Q: What are the two sequences?

A: The target is a universal stress protein from Actinomycetota, possibly a single domain of it: MAAKAKILVVANRTAESPELLEALRTRTIRGPCEFTLLIPATPHGLAWAGDMHAGASEAEGHRKAFVDQLRNEGLDVHDVKVGDGDPLAAIQDECHFSDYDELIVSTLPLHVSKWLRVDLPRKARAATGLPVDHVVASESSALNT

The starting design is an 89-residue minibinder: PPSGRIVHIEVSRARFIRLYDYGREIREKLERAKDSPEERERLIREARDKIETYFALNKQYLSPDEVDRLTESFLNGDFSGVEVRFTDN

Predicted complex (target, then binder):
Amino acid sequence: MAAKAKILVVANRTAESPELLEALRTRTIRGPCEFTLLIPATPHGLAWAGDMHAGASEAEGHRKAFVDQLRNEGLDVHDVKVGDGDPLAAIQDECHFSDYDELIVSTLPLHVSKWLRVDLPRKARAATGLPVDHVVASESSALNT
Amino acid sequence: PPSGRIVHIEVSRARFIRLYDYGREIREKLERAKDSPEERERLIREARDKIETYFALNKQYLSPDEVDRLTESFLNGDFSGVEVRFTDN
Repeated sequence: MAAKAKILVVANRTAESPELLEALRTRTIRGPCEFTLLIPATPHGLAWAGDMHAGASEAEGHRKAFVDQLRNEGLDVHDVKVGDGDPLAAIQDECHFSDYDELIVSTLPLHVSKWLRVDLPRKARAATGLPVDHVVASESSALNT
Repeated sequence: PPSGRIVHIEVSRARFIRLYDYGREIREKLERAKDSPEERERLIREARDKIETYFALNKQYLSPDEVDRLTESFLNGDFSGVEVRFTDN
């Protein structure tokens, strides 16, 4: 009897990117898993995540719609959460309160990604002890609004 | 007379939201365990330990009474005895 892997997916502006969606679909094919998306609340992140961080009630509707959209695309999504603006702190906080088996860190390419320039994937692996899969999205696909 | 003691905590808004969500998760488990006093006590001890450890890891050392009151606040959703200073303003 195989238990579902609990996977924490850390993304900011790339949360809705096709590269991330494909990575999640690929992981789903490899075995039973459930995803929790963690979006650190940064000034330059997803607009609705910033609105949730500021307490706007309309942003909760966006979060629920996003969860439903991912589920309709065949992904087993447990939740989408907004975390601390510092992505490493957000990861550590979430892993403190919930148990996870794997991390997926989604970033923009090196030349524009602050997360990648501070080596977030390696730091997250060191801080949590969890295997980390790093997904790179194109700048144009993450910013196409 | 009403207690004059206020538990003071410092967190970002996102961290407060995560703690609030954690409290809600435990409240839901407590409701499912309403017929098991042993499981309810275990859940409350677990929540207390998680909250205390979280603040200690963030260098906010709360007294045992402050941890008890803060835990109760998160489990009840009643923050009248808690003053929150948001660090991201």

Q: Where do they meet?

A: The site includes the target's helical residues H53, A89, D93, E94, H96 and F97, strand residues D79, K81, V82 and G83, and loop residues A41, D84 and S98. The binder faces it mainly with its first two helices. Every structure and effect on binding here is a computed guess, presumably a reasonable one, and none is measured.

Q: Trial 1 is R15E. The binder's R15, in helix 1, lies against the target's D84 and D93 and forms salt bridges with both. What happens?

A: This is expected to hurt badly, and no reliable complex emerges. A glutamate facing two aspartates probably turns attraction into repulsion.

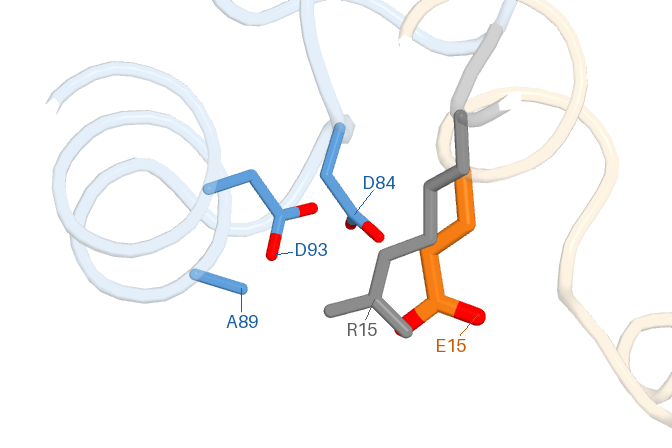
R15E beside the target's D84, A89 and D93, with the old side chain gray, the new one orange and target residues blue. Only one of the repeated predictions is pictured each time, with dashes for its possible hydrogen bonds; the text goes by what most predictions agree on, which may be fewer bonds.

Q: Trial 2 is K50D, in helix 2. The lysine hydrogen-bonds with the target's H96, both through its own backbone and to the histidine's backbone. How does aspartate fare?

A: It is expected to hurt severely, leaving the binder's placement uncertain. A short, acidic side chain probably cannot replace a long one that donates hydrogen bonds.

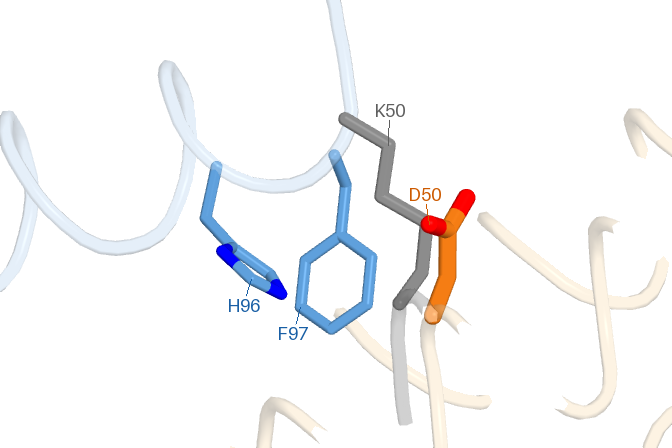
K50D with the target's H96 and F97.

Q: Trial 3 is P1N, at the binder's N-terminus, where proline has no lasting contact with the target. Does it matter?

A: It is expected to make little difference, and the starting design stays. Asparagine is just as uninvolved in the interface.

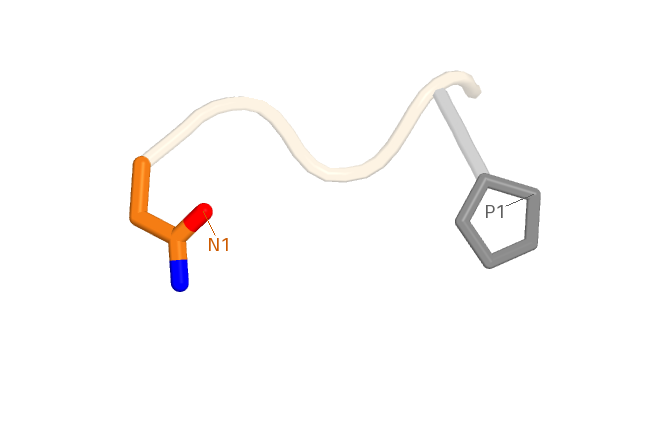
P1N, with the old binder overlaid on the new pose and no target residue near enough to draw.

Q: Trial 4 is S12T/A14L/I17N. The binder's S12, in a loop, hydrogen-bonds to the target's D84. In helix 1, A14 rests on the target's G83, and I17 grazes its M52 and H53. What is the result?

A: The set is expected to help greatly and becomes the best design so far. T12 keeps the bond to D84, while L14 spreads over the target's H53, V82, G83 and D84. N17 makes no lasting contact, and the binder's Y54 loses a hydrogen bond to the target's D93. Leucine's wider coverage is a plausible reason, though the three edits cannot be separated.

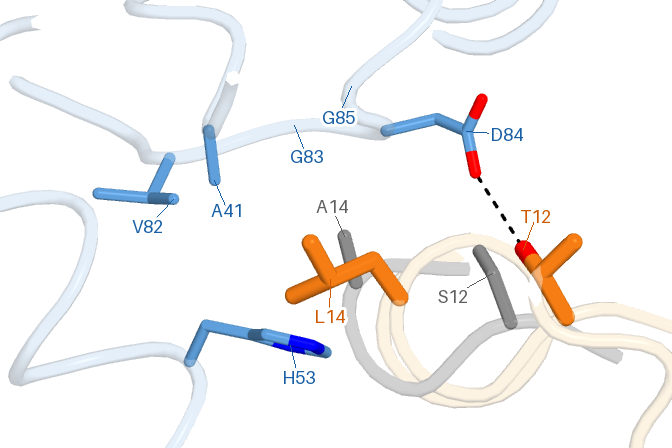
A14L and S12T with the target's A41, H53 and V82 through G85.

Q: Trial 5 is L57K, at a helix 2 position with no regular target contact. What does lysine do?

A: It is expected to hurt, so it is dropped. K57 hydrogen-bonds to the target's H96 and the binder's Y54 regains its bond to D93, but the binder's T53 stops packing against H96. These mixed changes offer no clear explanation.

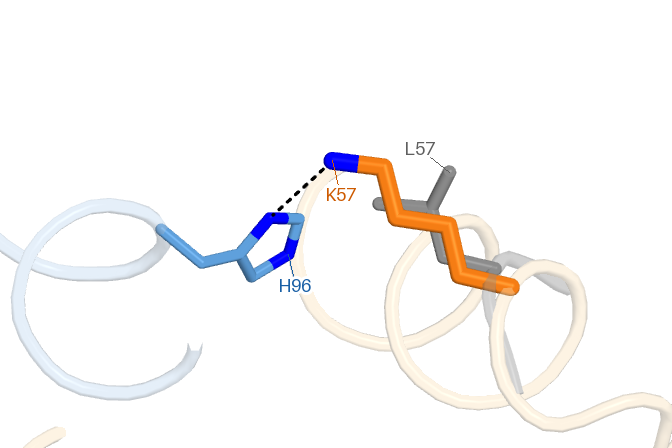
L57K with the target's H96.

Q: Trial 6 is E72D, in helix 3, where the glutamate has no sustained contact with the target. And the outcome?

A: The edit is expected to hurt a great deal. D72 makes no sustained contact either, yet the binder's L14 loses the target's H53, and R15 no longer packs against the target's D93. Aspartate favors helices less than glutamate does, so the effect may pass through the fold, but the contacts do not establish that.

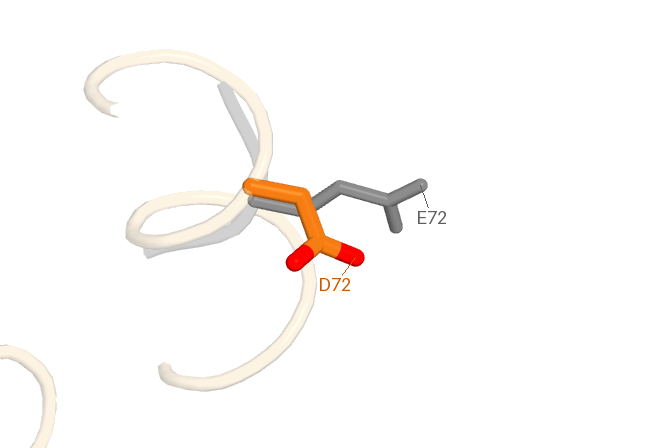
E72D, with the old binder overlaid on the new pose and no target residue near enough to draw.

Q: Trial 7 is R15Y/E25W/K50M. The binder's R15 now lies against the target's D84 and D93 and pairs with the latter. E25, in helix 1, brushes the target's K81, and K50 bonds to H96 while packing against H96 and F97. How does this go?

A: Together they are expected to hurt heavily, with no dependable pose. Losing two positive charges at an acidic site is a likely cause, but no single edit can be blamed.

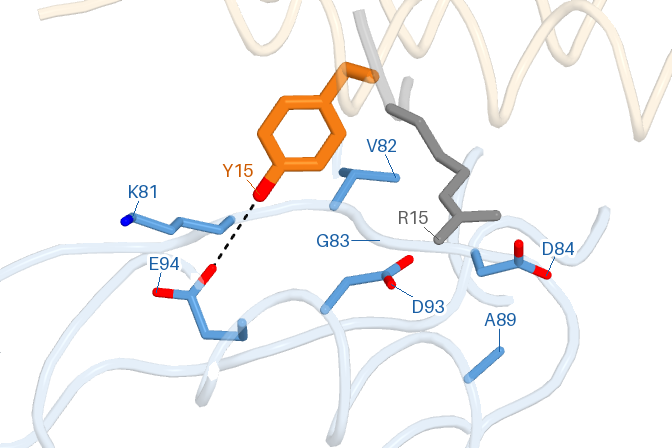
R15Y with the target's K81 through D84, A89, D93 and E94.

Q: Trial 8 is L14A/E31D. The binder's L14 covers the target's H53, V82, G83 and D84, while E31, in helix 1, has no stable contact. What follows?

A: The pair is expected to hurt. A14 reaches only G83, and D31 stays out of the interface. The binder's R15 stops packing against D84, although Y54 recovers its bond to the target's D93. Reduced coverage at position 14 could explain it, but E31D may contribute.

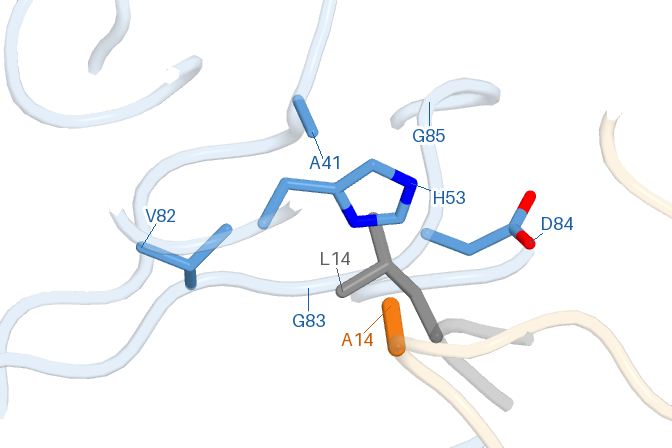
L14A with the target's A41, H53 and V82 through G85.

Q: Trial 9 is K50A, replacing the lysine that bonds to the target's H96 and leans on H96 and F97. What is predicted?

A: Alanine is expected to hurt sharply, and the binder finds no trustworthy position. Since a neutral residue fares badly, as aspartate does, the likely problem is the loss of lysine's reach and amino group.

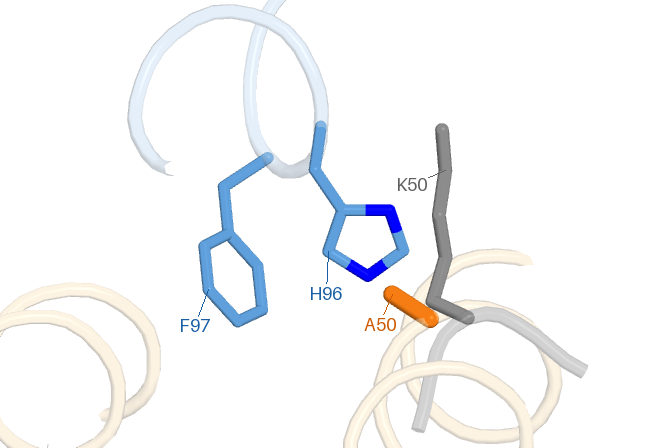
K50A with the target's H96 and F97.

Q: Trial 10 is Y22Q, in helix 1, where the tyrosine rests against the target's F97. How does glutamine compare?

A: It is expected to hurt greatly, with no convincing complex. A flexible polar side chain probably cannot cover phenylalanine as an aromatic ring does.

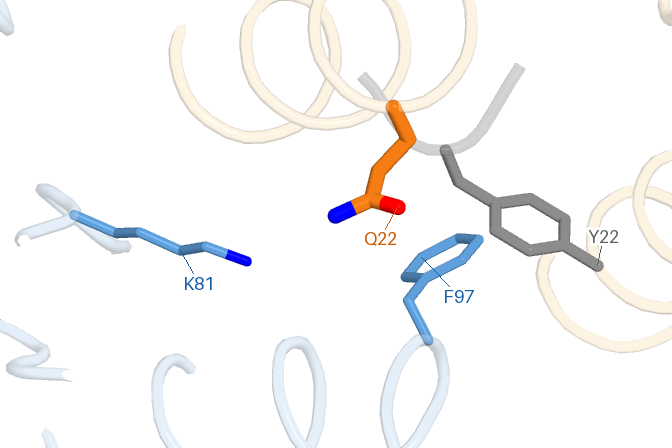
Y22Q with the target's K81 and F97.

Q: Trial 11 is D21E, also in helix 1. The aspartate has no consistent target contact. What does the swap do?

A: This edit is expected to help, giving a new best design so far. E21 forms a salt bridge with the target's K81, probably because one extra methylene brings the same charge within reach.

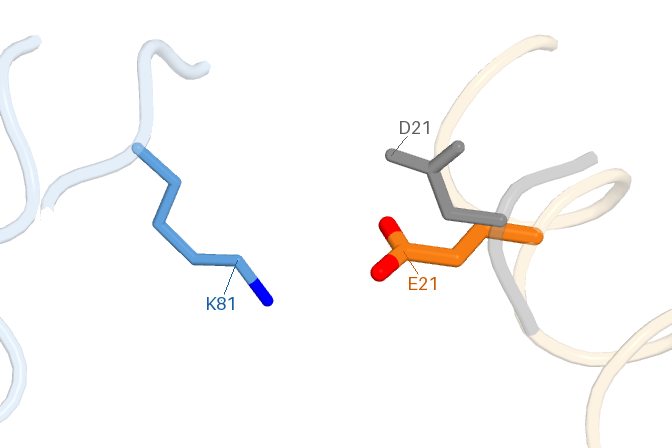
D21E with the target's K81.

Q: Trial 12 is Y54T, in helix 2. The tyrosine packs against the target's D93, H96 and F97. What about threonine?

A: Threonine is expected to hurt badly, leaving the pose unresolved. It retains a hydroxyl but is presumably too small to span those residues.

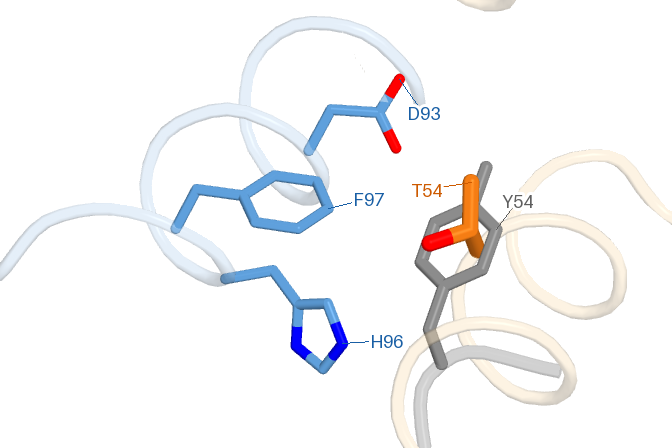
Y54T with the target's D93, H96 and F97.

Q: Trial 13 is L14M/R15Q/E21P. The binder's L14 lies on the target's H53, G83 and D84. R15 touches the target's D84 and A89 and pairs with D93, and E21 pairs with K81. How does it turn out?

A: The combination is expected to hurt severely, and no reliable arrangement appears. It removes the charges behind two salt bridges and puts proline inside a helix, any of which could be responsible.

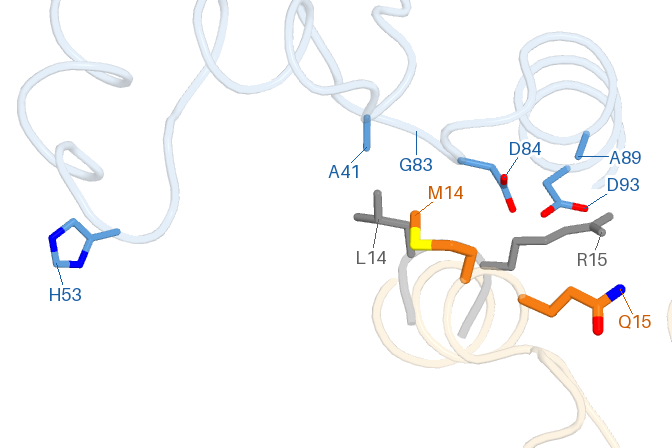
L14M and R15Q with the target's A41, H53, G83, D84, A89 and D93.

Q: Trial 14 is T12H/Y22V/T53Y. The binder's T12 bonds to the target's D84, Y22 rests on F97, and T53, in helix 2, packs against H96. What is the effect?

A: These are expected to hurt a lot, leaving the docking uncertain. Losing the ring at position 22 fits the Y22Q result, though the bulkier residues at 12 and 53 might also crowd the interface.

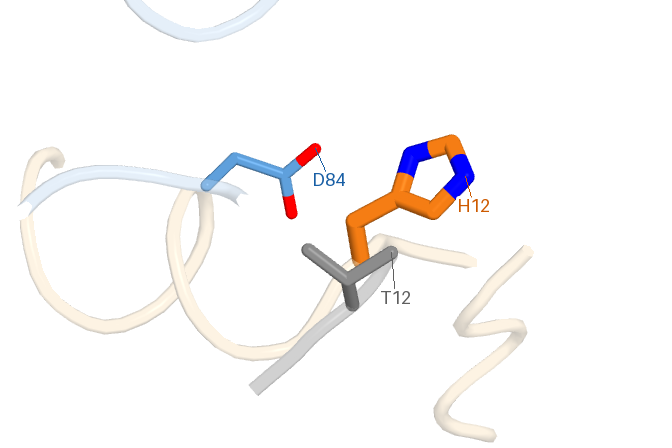
T12H with the target's D84, the variant overlaid on the earlier design's pose.

Q: Trial 15 is R15H/K50I. The binder's R15 contacts the target's D84, A89 and D93, and K50 bonds to and packs against H96. How do the replacements do?

A: They are expected to hurt heavily, with no credible pose. Histidine is shorter than arginine and mostly neutral, and isoleucine has no side-chain donor. Both losses fit earlier trials, but their shares are unknown.

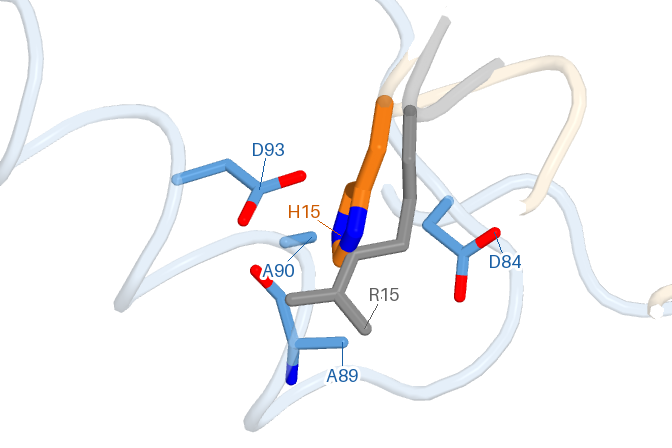
R15H with the target's D84, A89, A90 and D93, the variant overlaid on the earlier design's pose.

Q: Trial 16 is L14A/I26V/G77L. The binder's L14 covers the target's H53, G83 and D84. Neither I26, in helix 1, nor G77, in a loop, has a lasting contact. What happens?

A: This set is expected to hurt. A14 again touches only G83, the binder's R15 loses the target's A89, and V26 and L77 gain no contacts. A second setback involving L14A strengthens the case for leucine without isolating it.

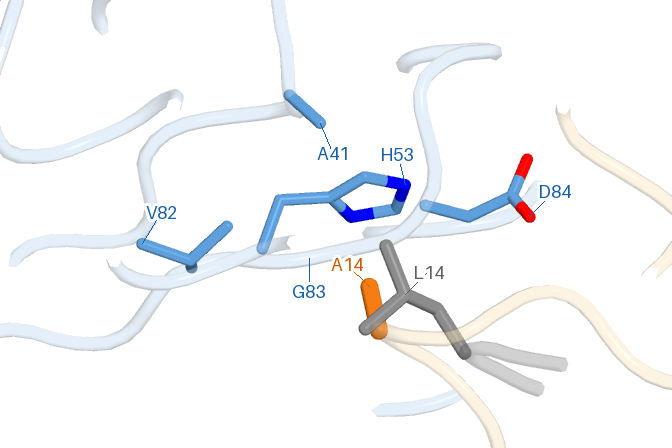
L14A with the target's A41, H53, V82, G83 and D84.

Q: Trial 17 is I51F/L57K. Both positions are in helix 2, and neither regularly touches the target. What is the outcome?

A: The pair is expected to help and is kept. F51 makes no lasting target contact, and K57 only grazes the target's H96. The binder's K50 gains packing against F97, while T53 loses its packing against H96. Because L57K alone is unfavorable in an earlier design, F51 may be adjusting how the helix sits, but it is never tried alone and the contacts leave the cause open.

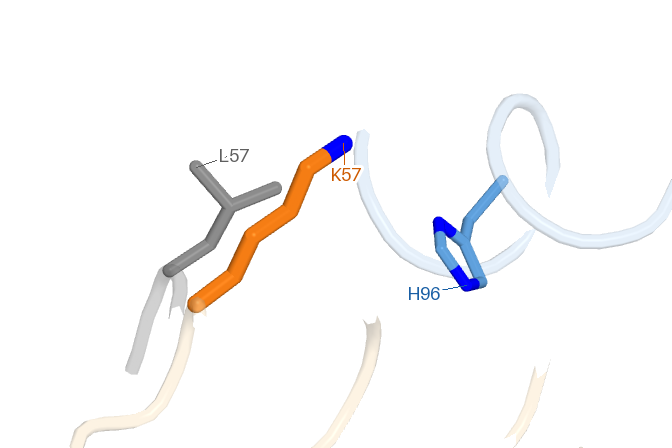
L57K with the target's H96.

Q: Which design is best overall?

A: The one from trial 17, carrying S12T/A14L/I17N/D21E/I51F/L57K. It is predicted to be far better than the start, with a confidently modelled interface: PPSGRIVHIEVTRLRFNRLYEYGREIREKLERAKDSPEERERLIREARDKFETYFAKNKQYLSPDEVDRLTESFLNGDFSGVEVRFTDN

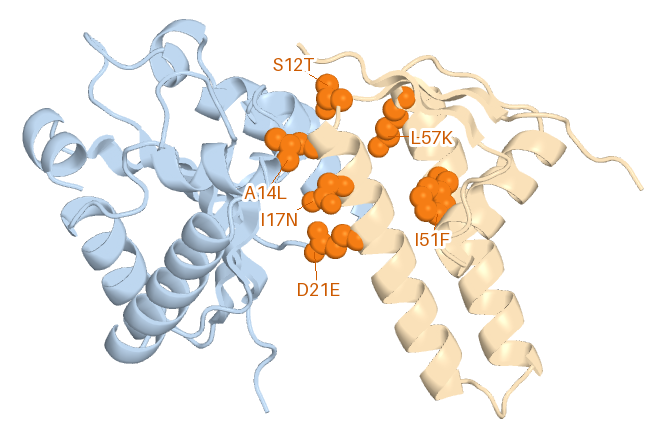
The whole final complex, with the target pale blue, the binder pale orange and side chains that differ from the start as orange spheres.

Q: What does this target want from a binder?

A: The predictions favor positive charge facing the target's acidic residues and aromatic rings around its F97. The binder's R15 packs against D84 and pairs with D93, while Y22 and Y54 cover F97, and Y54 also meets D93 and H96. Position 50 favors lysine, long enough to bond with H96 and lie against F97.

Around that core, the predictions favor a glutamate at binder position 21 to reach the target's K81, despite the like charge of D79 nearby, and probably a leucine at 14 to cover H53, G83 and D84. The binder's T12 and T53 hydrogen-bond to the target's D84 and H96, respectively. Its R18 pairs with E94, bonds to S98 and joins L19 against F97, though neither R18 nor L19 is varied.

The predictions disfavor acidic residues at 15 or 50, shortening K50, and giving up either tyrosine ring. They also argue against assuming that a conservative edit outside the interface, such as E72D, is harmless.